# Reading an antibody interface with HypA, one change at a time

## The starting design

The target is the hydrogenase maturation factor HypA from Sporolactobacillus, and the binder is an antibody Fv.

Target sequence: MHEMGLMEDAIQIVSEDAEKHGFRNIDSVTLIVGDLSNVLPDALQFAFEAIKRSGESPLLSAQTRLDLIRERGRAKCTVCEIEYEPTQYLAICPECGMPFGVLLSGETFKIESYEGS

Starting design: VH: DVQLQESGPSLVKPSQTLSLTCSVTGDFTLFNSLSWIRKFPGNRLEYMGYVFFDGDTEYNPSLKSRISITRDTSKNQYYLDLNSVTTEDTATYYCANYLGSYWGQGTLVTVSA VL: DIVLTQSPATLSVTPGNSVSLSCRASQSVYSHLHWYQQKSHESPRLLIKYYWYRESGIPSRFRGRGRGTRFRLSINSVETEDFGMYFCQQSDEFPYTFGGGTKLEIK

Modelled complex:
Amino acid sequence: MHEMGLMEDAIQIVSEDAEKHGFRNIDSVTLIVGDLSNVLPDALQFAFEAIKRSGESPLLSAQTRLDLIRERGRAKCTVCEIEYEPTQYLAICPECGMPFGVLLSGETFKIESYEGS
Amino acid sequence: DVQLQESGPSLVKPSQTLSLTCSVTGDFTLFNSLSWIRKFPGNRLEYMGYVFFDGDTEYNPSLKSRISITRDTSKNQYYLDLNSVTTEDTATYYCANYLGSYWGQGTLVTVSA
Amino acid sequence: DIVLTQSPATLSVTPGNSVSLSCRASQSVYSHLHWYQQKSHESPRLLIKYYWYRESGIPSRFRGRGRGTRFRLSINSVETEDFGMYFCQQSDEFPYTFGGGTKLEIK
């Protein structure tokens, strides 16, 4: 599952940094998820729960929280020069109906932060 | 696609055990996690508990160990047992997948002498 | 238990107008807030998961926002099929809990 691999990678990055800083626990992980990232929030959460229950990540506990921040999608039509919120990656312009939009935001998927203790 | 359907008695006497079955059809196998929720008269919803895909269960403390949620994965069936019912357990009972995307139609269970 | 307080309890609206429903949590639930619709004699229907993500098949006039303790569900240009009960639900801390609901009715 795509989101399982993404979550495993994120947890590895956070765990390695937490160990370098002497943390014994990861209390929360915060991810930015763009509207156009092709990442499903419920699949991320399900993957996170599965990794927590596996025990393979010793800094994670049942109390460790996954938090999600939305990145809104924005696009600009190269013909009409309007800015809009695209409904799909092709960024169909609502004014002219053509797929000439350039994405300004919404493709992000990344670790925003984590909290350790 | 995925369909959930509750079945069981519509009338149960006080002090008896309420037993319901949730039958699942369709492609449910990726996330075999199921919840029971009930709706009381007056539109109050209560999350009763769940069984996760790994068999782990969580029960609402308000049910004071009267509740048991079990499954038979070979039949794609999930079971709710609620012991020692009272008239306050009269509600519409729903099964739903853990993520809340799919719900059964609900079954009204009346607890009455 | 985390208490979810929904307001208003009843919201009367003329179709075509827009509304915003409020849900406040007694403690932060972070991103773990979901919205359901329930019409008379129907099962709950998931609208929004994780405060903003619209469930497949839900019209774009439904939008969620907020995070932490304060959340809103917006319905732009209300249609006649939108009347019914709306519930928020948190999944941050077990037992998961529902709000008391907002009834959306025709004015």

Binder residues carry H: for the heavy chain or L: for the light chain, and unprefixed residues belong to the target. Numbering runs sequentially along each chain. All structures and shifts in binding described here are computed, and none has been checked by measurement.

The heavy chain rests on a target helix. H:Phe31, H:Phe52 and H:Phe53 surround Phe46, H:Leu99 lies against Asp42, and H:Asp54 and H:Asp56 form salt bridges with Arg53.

The light chain follows the strand from Arg65 to Arg70. CDR-L1 hydrogen-bonds to it, while the aromatic residues of CDR-L2 cover the surface between that strand and Pro41. Salt bridges link L:Lys49 to Asp42, L:Arg63 to Glu85, L:Arg67 to Asp67 and L:Asp92 to Arg65.

Each mutant is built on the running best and compared with it.

## L:S31I

L:Ser31, in CDR-L1, hydrogen-bonds to Asp67 through both backbone and side chain. It also touches Leu68 and bonds to its backbone.

Should the binder carry L:S31I, its predicted affinity will fall sharply. No reliable bound arrangement emerges. Isoleucine has no hydroxyl and branches close to the backbone, which may disrupt a tight polar fit. The starting design remains the running best.

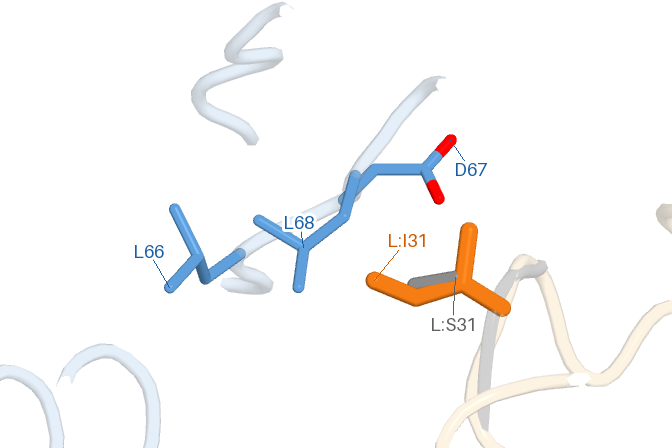
L:S31I overlaid on the earlier design's pose beside Leu66, Asp67 and Leu68, with the old side chain gray, the new one orange and target residues blue. Here and below, any dashes link polar atoms that lie close in one sampled model; some don't hold up in repeat predictions, and the text doesn't count them.

## H:N32D

H:Asn32, in CDR-H1, makes no lasting contact with the target.

In the model, the H:N32D change seems to help greatly, and it joins the running best. The aspartate has no lasting contact either, so the contacts leave the gain unexplained. An effect on loop shape or overall charge is possible.

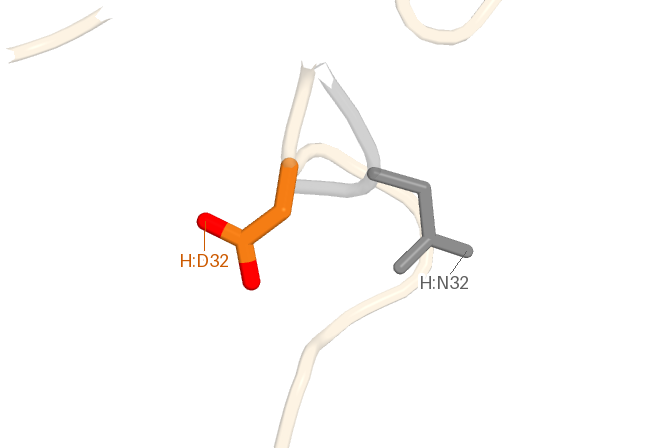
H:N32D, with no target residue near enough to draw.

## L:Y50H

L:Tyr50, in CDR-L2, lies against Pro41, Asp42 and Gln45 at the start of the helix.

For the binder carrying L:Y50H, predicted association is disfavored relative to the running best. Histidine keeps all three partners, and elsewhere H:Leu99 reaches Phe46 and L:Tyr53 reaches Leu40. No lost contact explains the decline, though a smaller, more polar ring may cover this surface less well. Tyrosine stays.

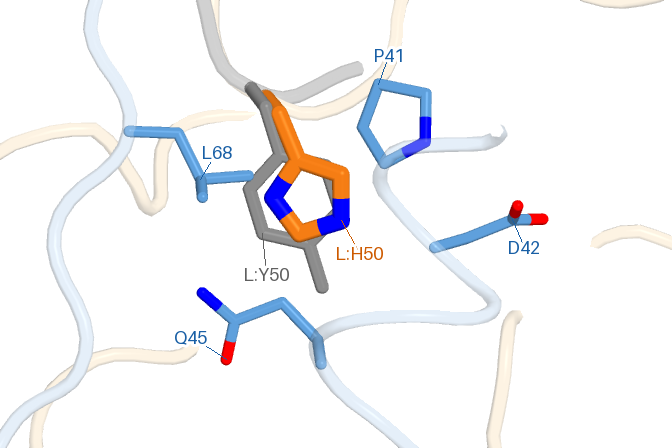
L:Y50H with Pro41, Asp42, Gln45 and Leu68.

## H:F31G

H:Phe31, in CDR-H1, rests on the exposed ring of Phe46.

Evaluated for its computed effect on binding, H:F31G comes out about neutral. Glycine only grazes Phe46, while L:Tyr53 picks up Leu40. The phenyl ring may contribute little, perhaps because other heavy-chain rings also cover Phe46. The change is not kept.

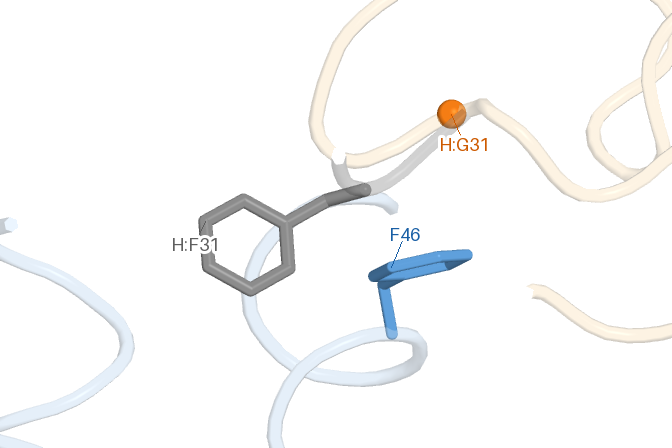
H:F31G beside Phe46.

## H:F31Y

This change adds a hydroxyl to the same ring, the one H:Phe31 sets against Phe46.

Our model estimates that H:F31Y boosts binding, and it joins H:N32D in the running best. Tyrosine still meets Phe46, and L:Tyr53 gains Leu40, but that also happens with glycine. The hydroxyl may suit a partly exposed position, although no new hydrogen bond to the target accounts for the benefit.

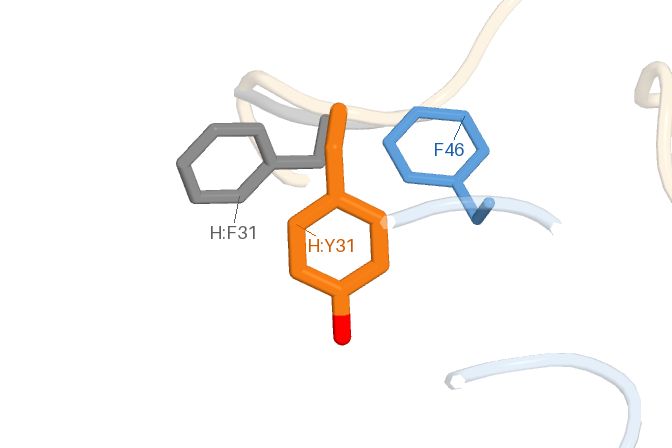
H:F31Y beside Phe46.

## L:S31N

Asparagine offers an amide in place of the hydroxyl that L:Ser31 brings to Asp67 and Leu68.

Probably, going by the prediction, L:S31N leaves the binder holding the target far less tightly. The model finds no dependable pose. Polarity alone appears insufficient, and the longer side chain may misplace its bonding groups. Serine stays.

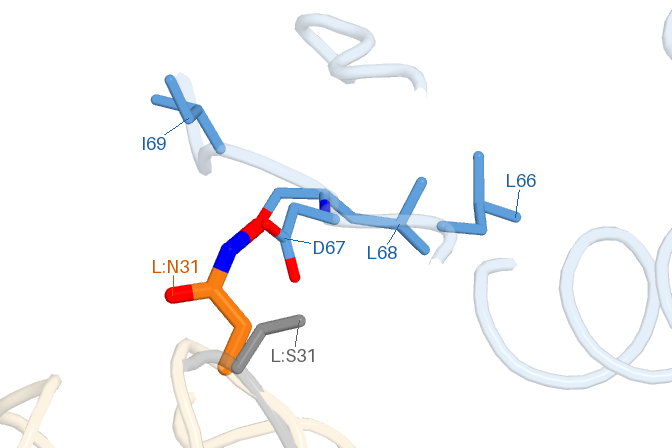
L:S31N with the strand from Leu66 to Ile69.

## L:W52Q

L:Trp52, in CDR-L2, spans Val33, Pro41, Leu68 and Arg70.

Should the binder carry L:W52Q, its computed affinity will drop steeply. Glutamine retains only Arg70, touching it and making a backbone hydrogen bond. L:Tyr53 trades Leu40 for Arg70, L:Ser31 stops packing against Leu68, and the salt bridge from L:Arg63 to Glu85 disappears. A slim polar chain probably cannot replace a broad indole over this largely hydrophobic patch. Tryptophan stays.

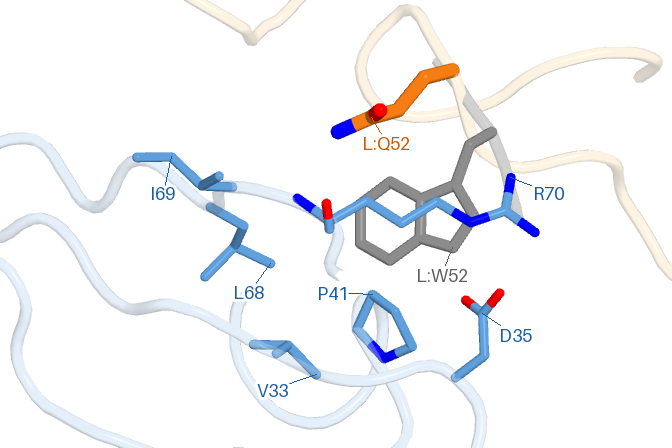
L:W52Q among Val33, Asp35, Pro41, Leu68, Ile69 and Arg70.

## L:S31R

Arginine puts a positive charge where L:Ser31 bonds to Asp67 and the Leu68 backbone.

The L:S31R change seems to hurt predicted binding badly, and it is dropped. No convincing complex results. Although arginine could in principle pair with Asp67, its length is probably hard to accommodate so near the strand.

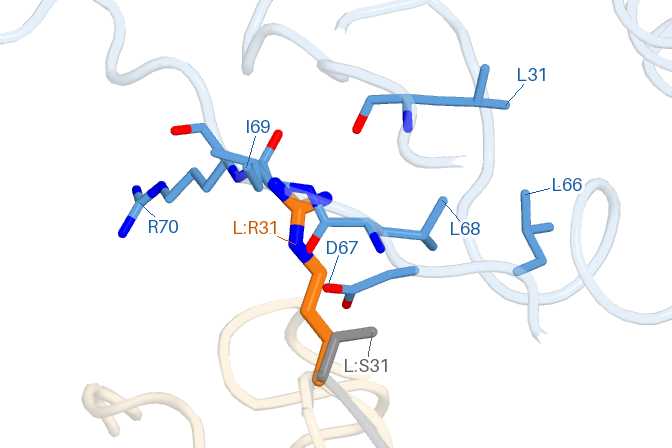
L:S31R overlaid on the earlier design's pose, near the strand from Leu66 to Arg70.

## L:Y51R

L:Tyr51, in CDR-L2, lies along Arg70 and hydrogen-bonds to its backbone.

For the binder carrying L:Y51R, modelled association is strongly disfavored relative to the running best. Its placement is too uncertain to read contacts from. Removing the ring and bringing a positive charge next to Arg70 could both be costly. Tyrosine stays.

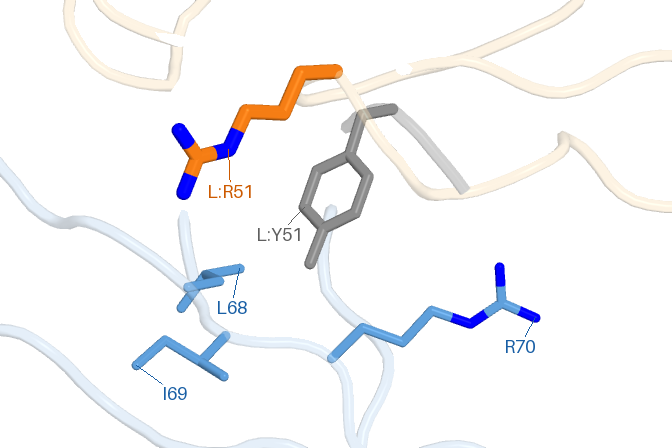
L:Y51R with Leu68, Ile69 and Arg70.

## L:S31E

Glutamate places a negative charge where L:Ser31 meets Asp67 and Leu68.

L:S31E is evaluated for its effect on binding, and the predicted call is very unfavorable. Again there is no trustworthy pose. Repulsion from Asp67 may contribute, but neutral and positive replacements also fare badly, which points toward size as the shared problem. The running best is unchanged.

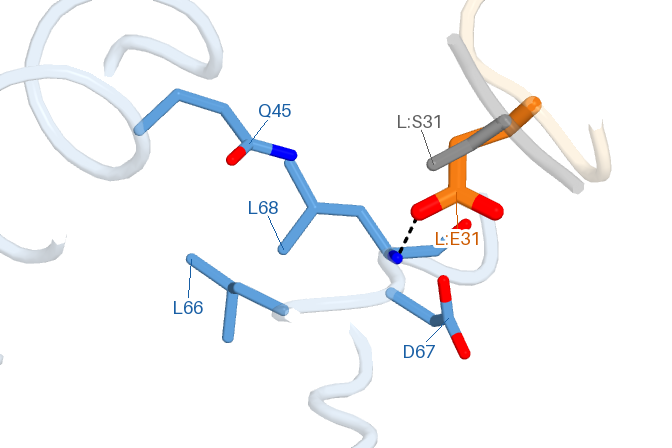
L:S31E with Gln45, Leu66, Asp67 and Leu68.

## L:Y50M

In the current running best, L:Tyr50 touches Leu68 as well as Pro41, Asp42 and Gln45.

Our model estimates that L:Y50M greatly diminishes binding, so it is set aside. Methionine keeps Pro41 and Leu68 but loses Asp42 and Gln45. New packing of H:Tyr50 on Arg53 and H:Phe52 on Ala50 does not compensate. Together with the histidine result, this suggests that a large ring with a polar tip suits this mixed surface.

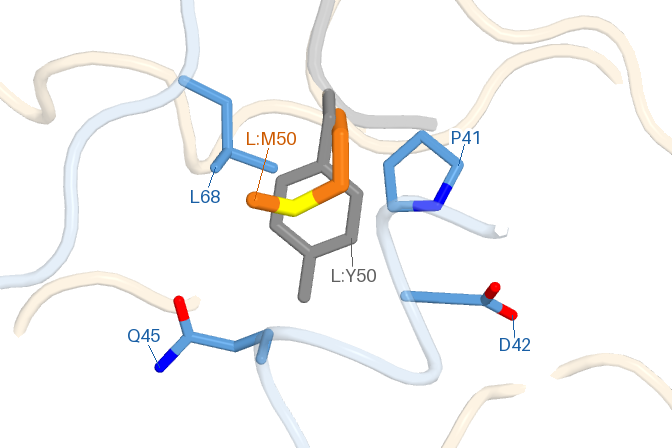
L:Y50M with Pro41, Asp42, Gln45 and Leu68.

## H:F53Y

H:Phe53, in CDR-H2, covers Phe46 and Ala50, one helical turn apart.

Probably, H:F53Y leaves the binder's predicted grip about as tight as before. Tyrosine keeps both contacts, while H:Tyr31 loses Phe46. The shared ring appears to do the work, with the hydroxyl bringing no net benefit. Phenylalanine stays.

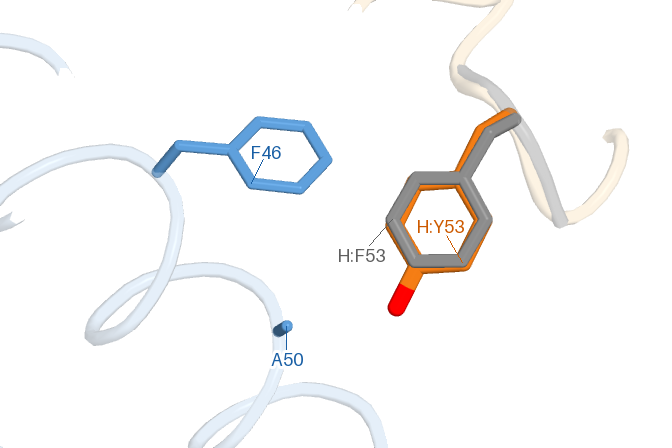
H:F53Y with Phe46 and Ala50.

## L:S31Y

Tyrosine retains a hydroxyl but holds it much farther out than the one L:Ser31 presents to Asp67 and Leu68.

Should the binder carry L:S31Y, its expected affinity will fall a long way. Tyrosine bonds to Gln45 and lies against Asp67 and Leu68, but serine's hydrogen bonds to the strand vanish. L:Trp52 also loses Val33 and Leu68, suggesting that the bulk disturbs neighboring packing. The change is not kept.

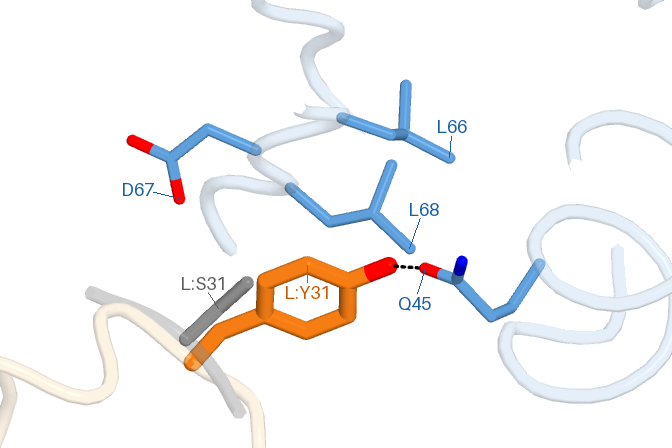
L:S31Y with Gln45, Leu66, Asp67 and Leu68.

## H:L99F

H:Leu99, in CDR-H3, now touches both Asp42 and Phe46.

The H:L99F change seems to help predicted binding, and it enters the running best. Phenylalanine keeps both partners and adds Gln45. H:Asp54 regains its salt bridge with Arg53, while H:Tyr50 loses a hydrogen bond to Arg53 and H:Phe52 leaves Phe46. The larger, flat side chain plausibly covers the helix face more fully.

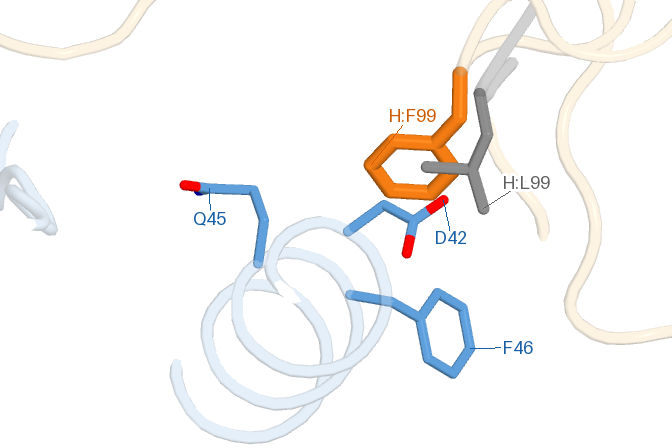
H:L99F with Asp42, Gln45 and Phe46.

## L:S31H

Histidine can donate and accept hydrogen bonds, as L:Ser31 does in its contacts with Asp67 and Leu68.

For the binder carrying L:S31H, computed association is heavily disfavored relative to the running best. Yet histidine bonds to Gln45, Asp67 and the Leu68 backbone, and packs against Asp67 and Leu68. Serine's backbone bond to Asp67 is gone, however, and both L:Tyr50 and L:Arg67 lose Leu68. The ring may crowd the site despite its own good contacts. Serine stays.

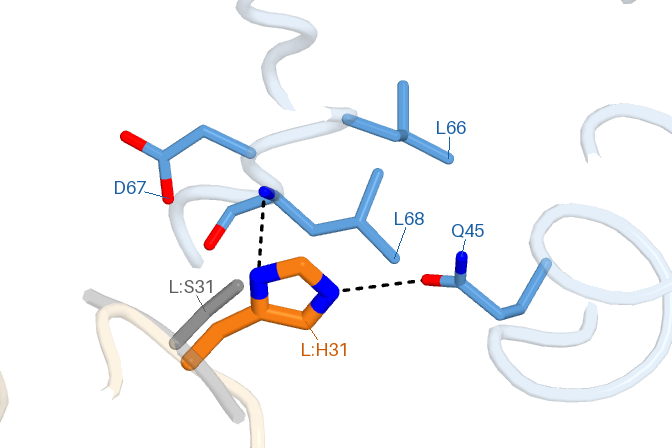
L:S31H with Gln45, Leu66, Asp67 and Leu68.

## The overall best design

The best design carries H:F31Y+H:N32D+H:L99F. It is predicted to bind far better than the start, with a confidently modelled interface.

Its sequence: VH: DVQLQESGPSLVKPSQTLSLTCSVTGDFTLYDSLSWIRKFPGNRLEYMGYVFFDGDTEYNPSLKSRISITRDTSKNQYYLDLNSVTTEDTATYYCANYFGSYWGQGTLVTVSA VL: DIVLTQSPATLSVTPGNSVSLSCRASQSVYSHLHWYQQKSHESPRLLIKYYWYRESGIPSRFRGRGRGTRFRLSINSVETEDFGMYFCQQSDEFPYTFGGGTKLEIK

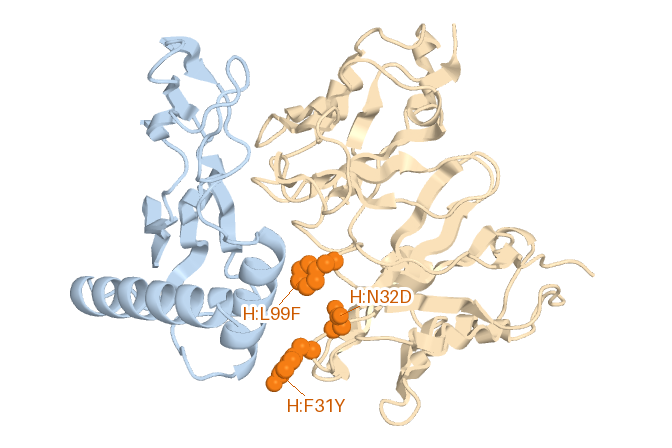
The whole final complex, with the target pale blue, the binder pale orange and the side chains that differ from the start as orange spheres.

## What this target wants from a binder

Along the target strand, the predictions favor a small hydrogen-bonding serine at L:31, facing Asp67 and Leu68. Every replacement tried is larger and scores much worse, whatever its chemistry.

They also favor keeping the CDR-L2 rings: L:Tyr50 over Pro41, Asp42 and Gln45, L:Tyr51 along Arg70, and L:Trp52 across Val33, Pro41 and Leu68. The smaller, flexible or positively charged substitutes tried there are best avoided.

Around Phe46, the model prefers phenylalanine at H:99 and tyrosine at H:31, and accepts either ring at H:53. It strongly favors aspartate over asparagine at H:32, without a direct contact to explain why. Salt bridges to Asp42, Arg53, Arg65, Asp67 and Glu85 frame the final modelled interface, though no mutant tests them directly.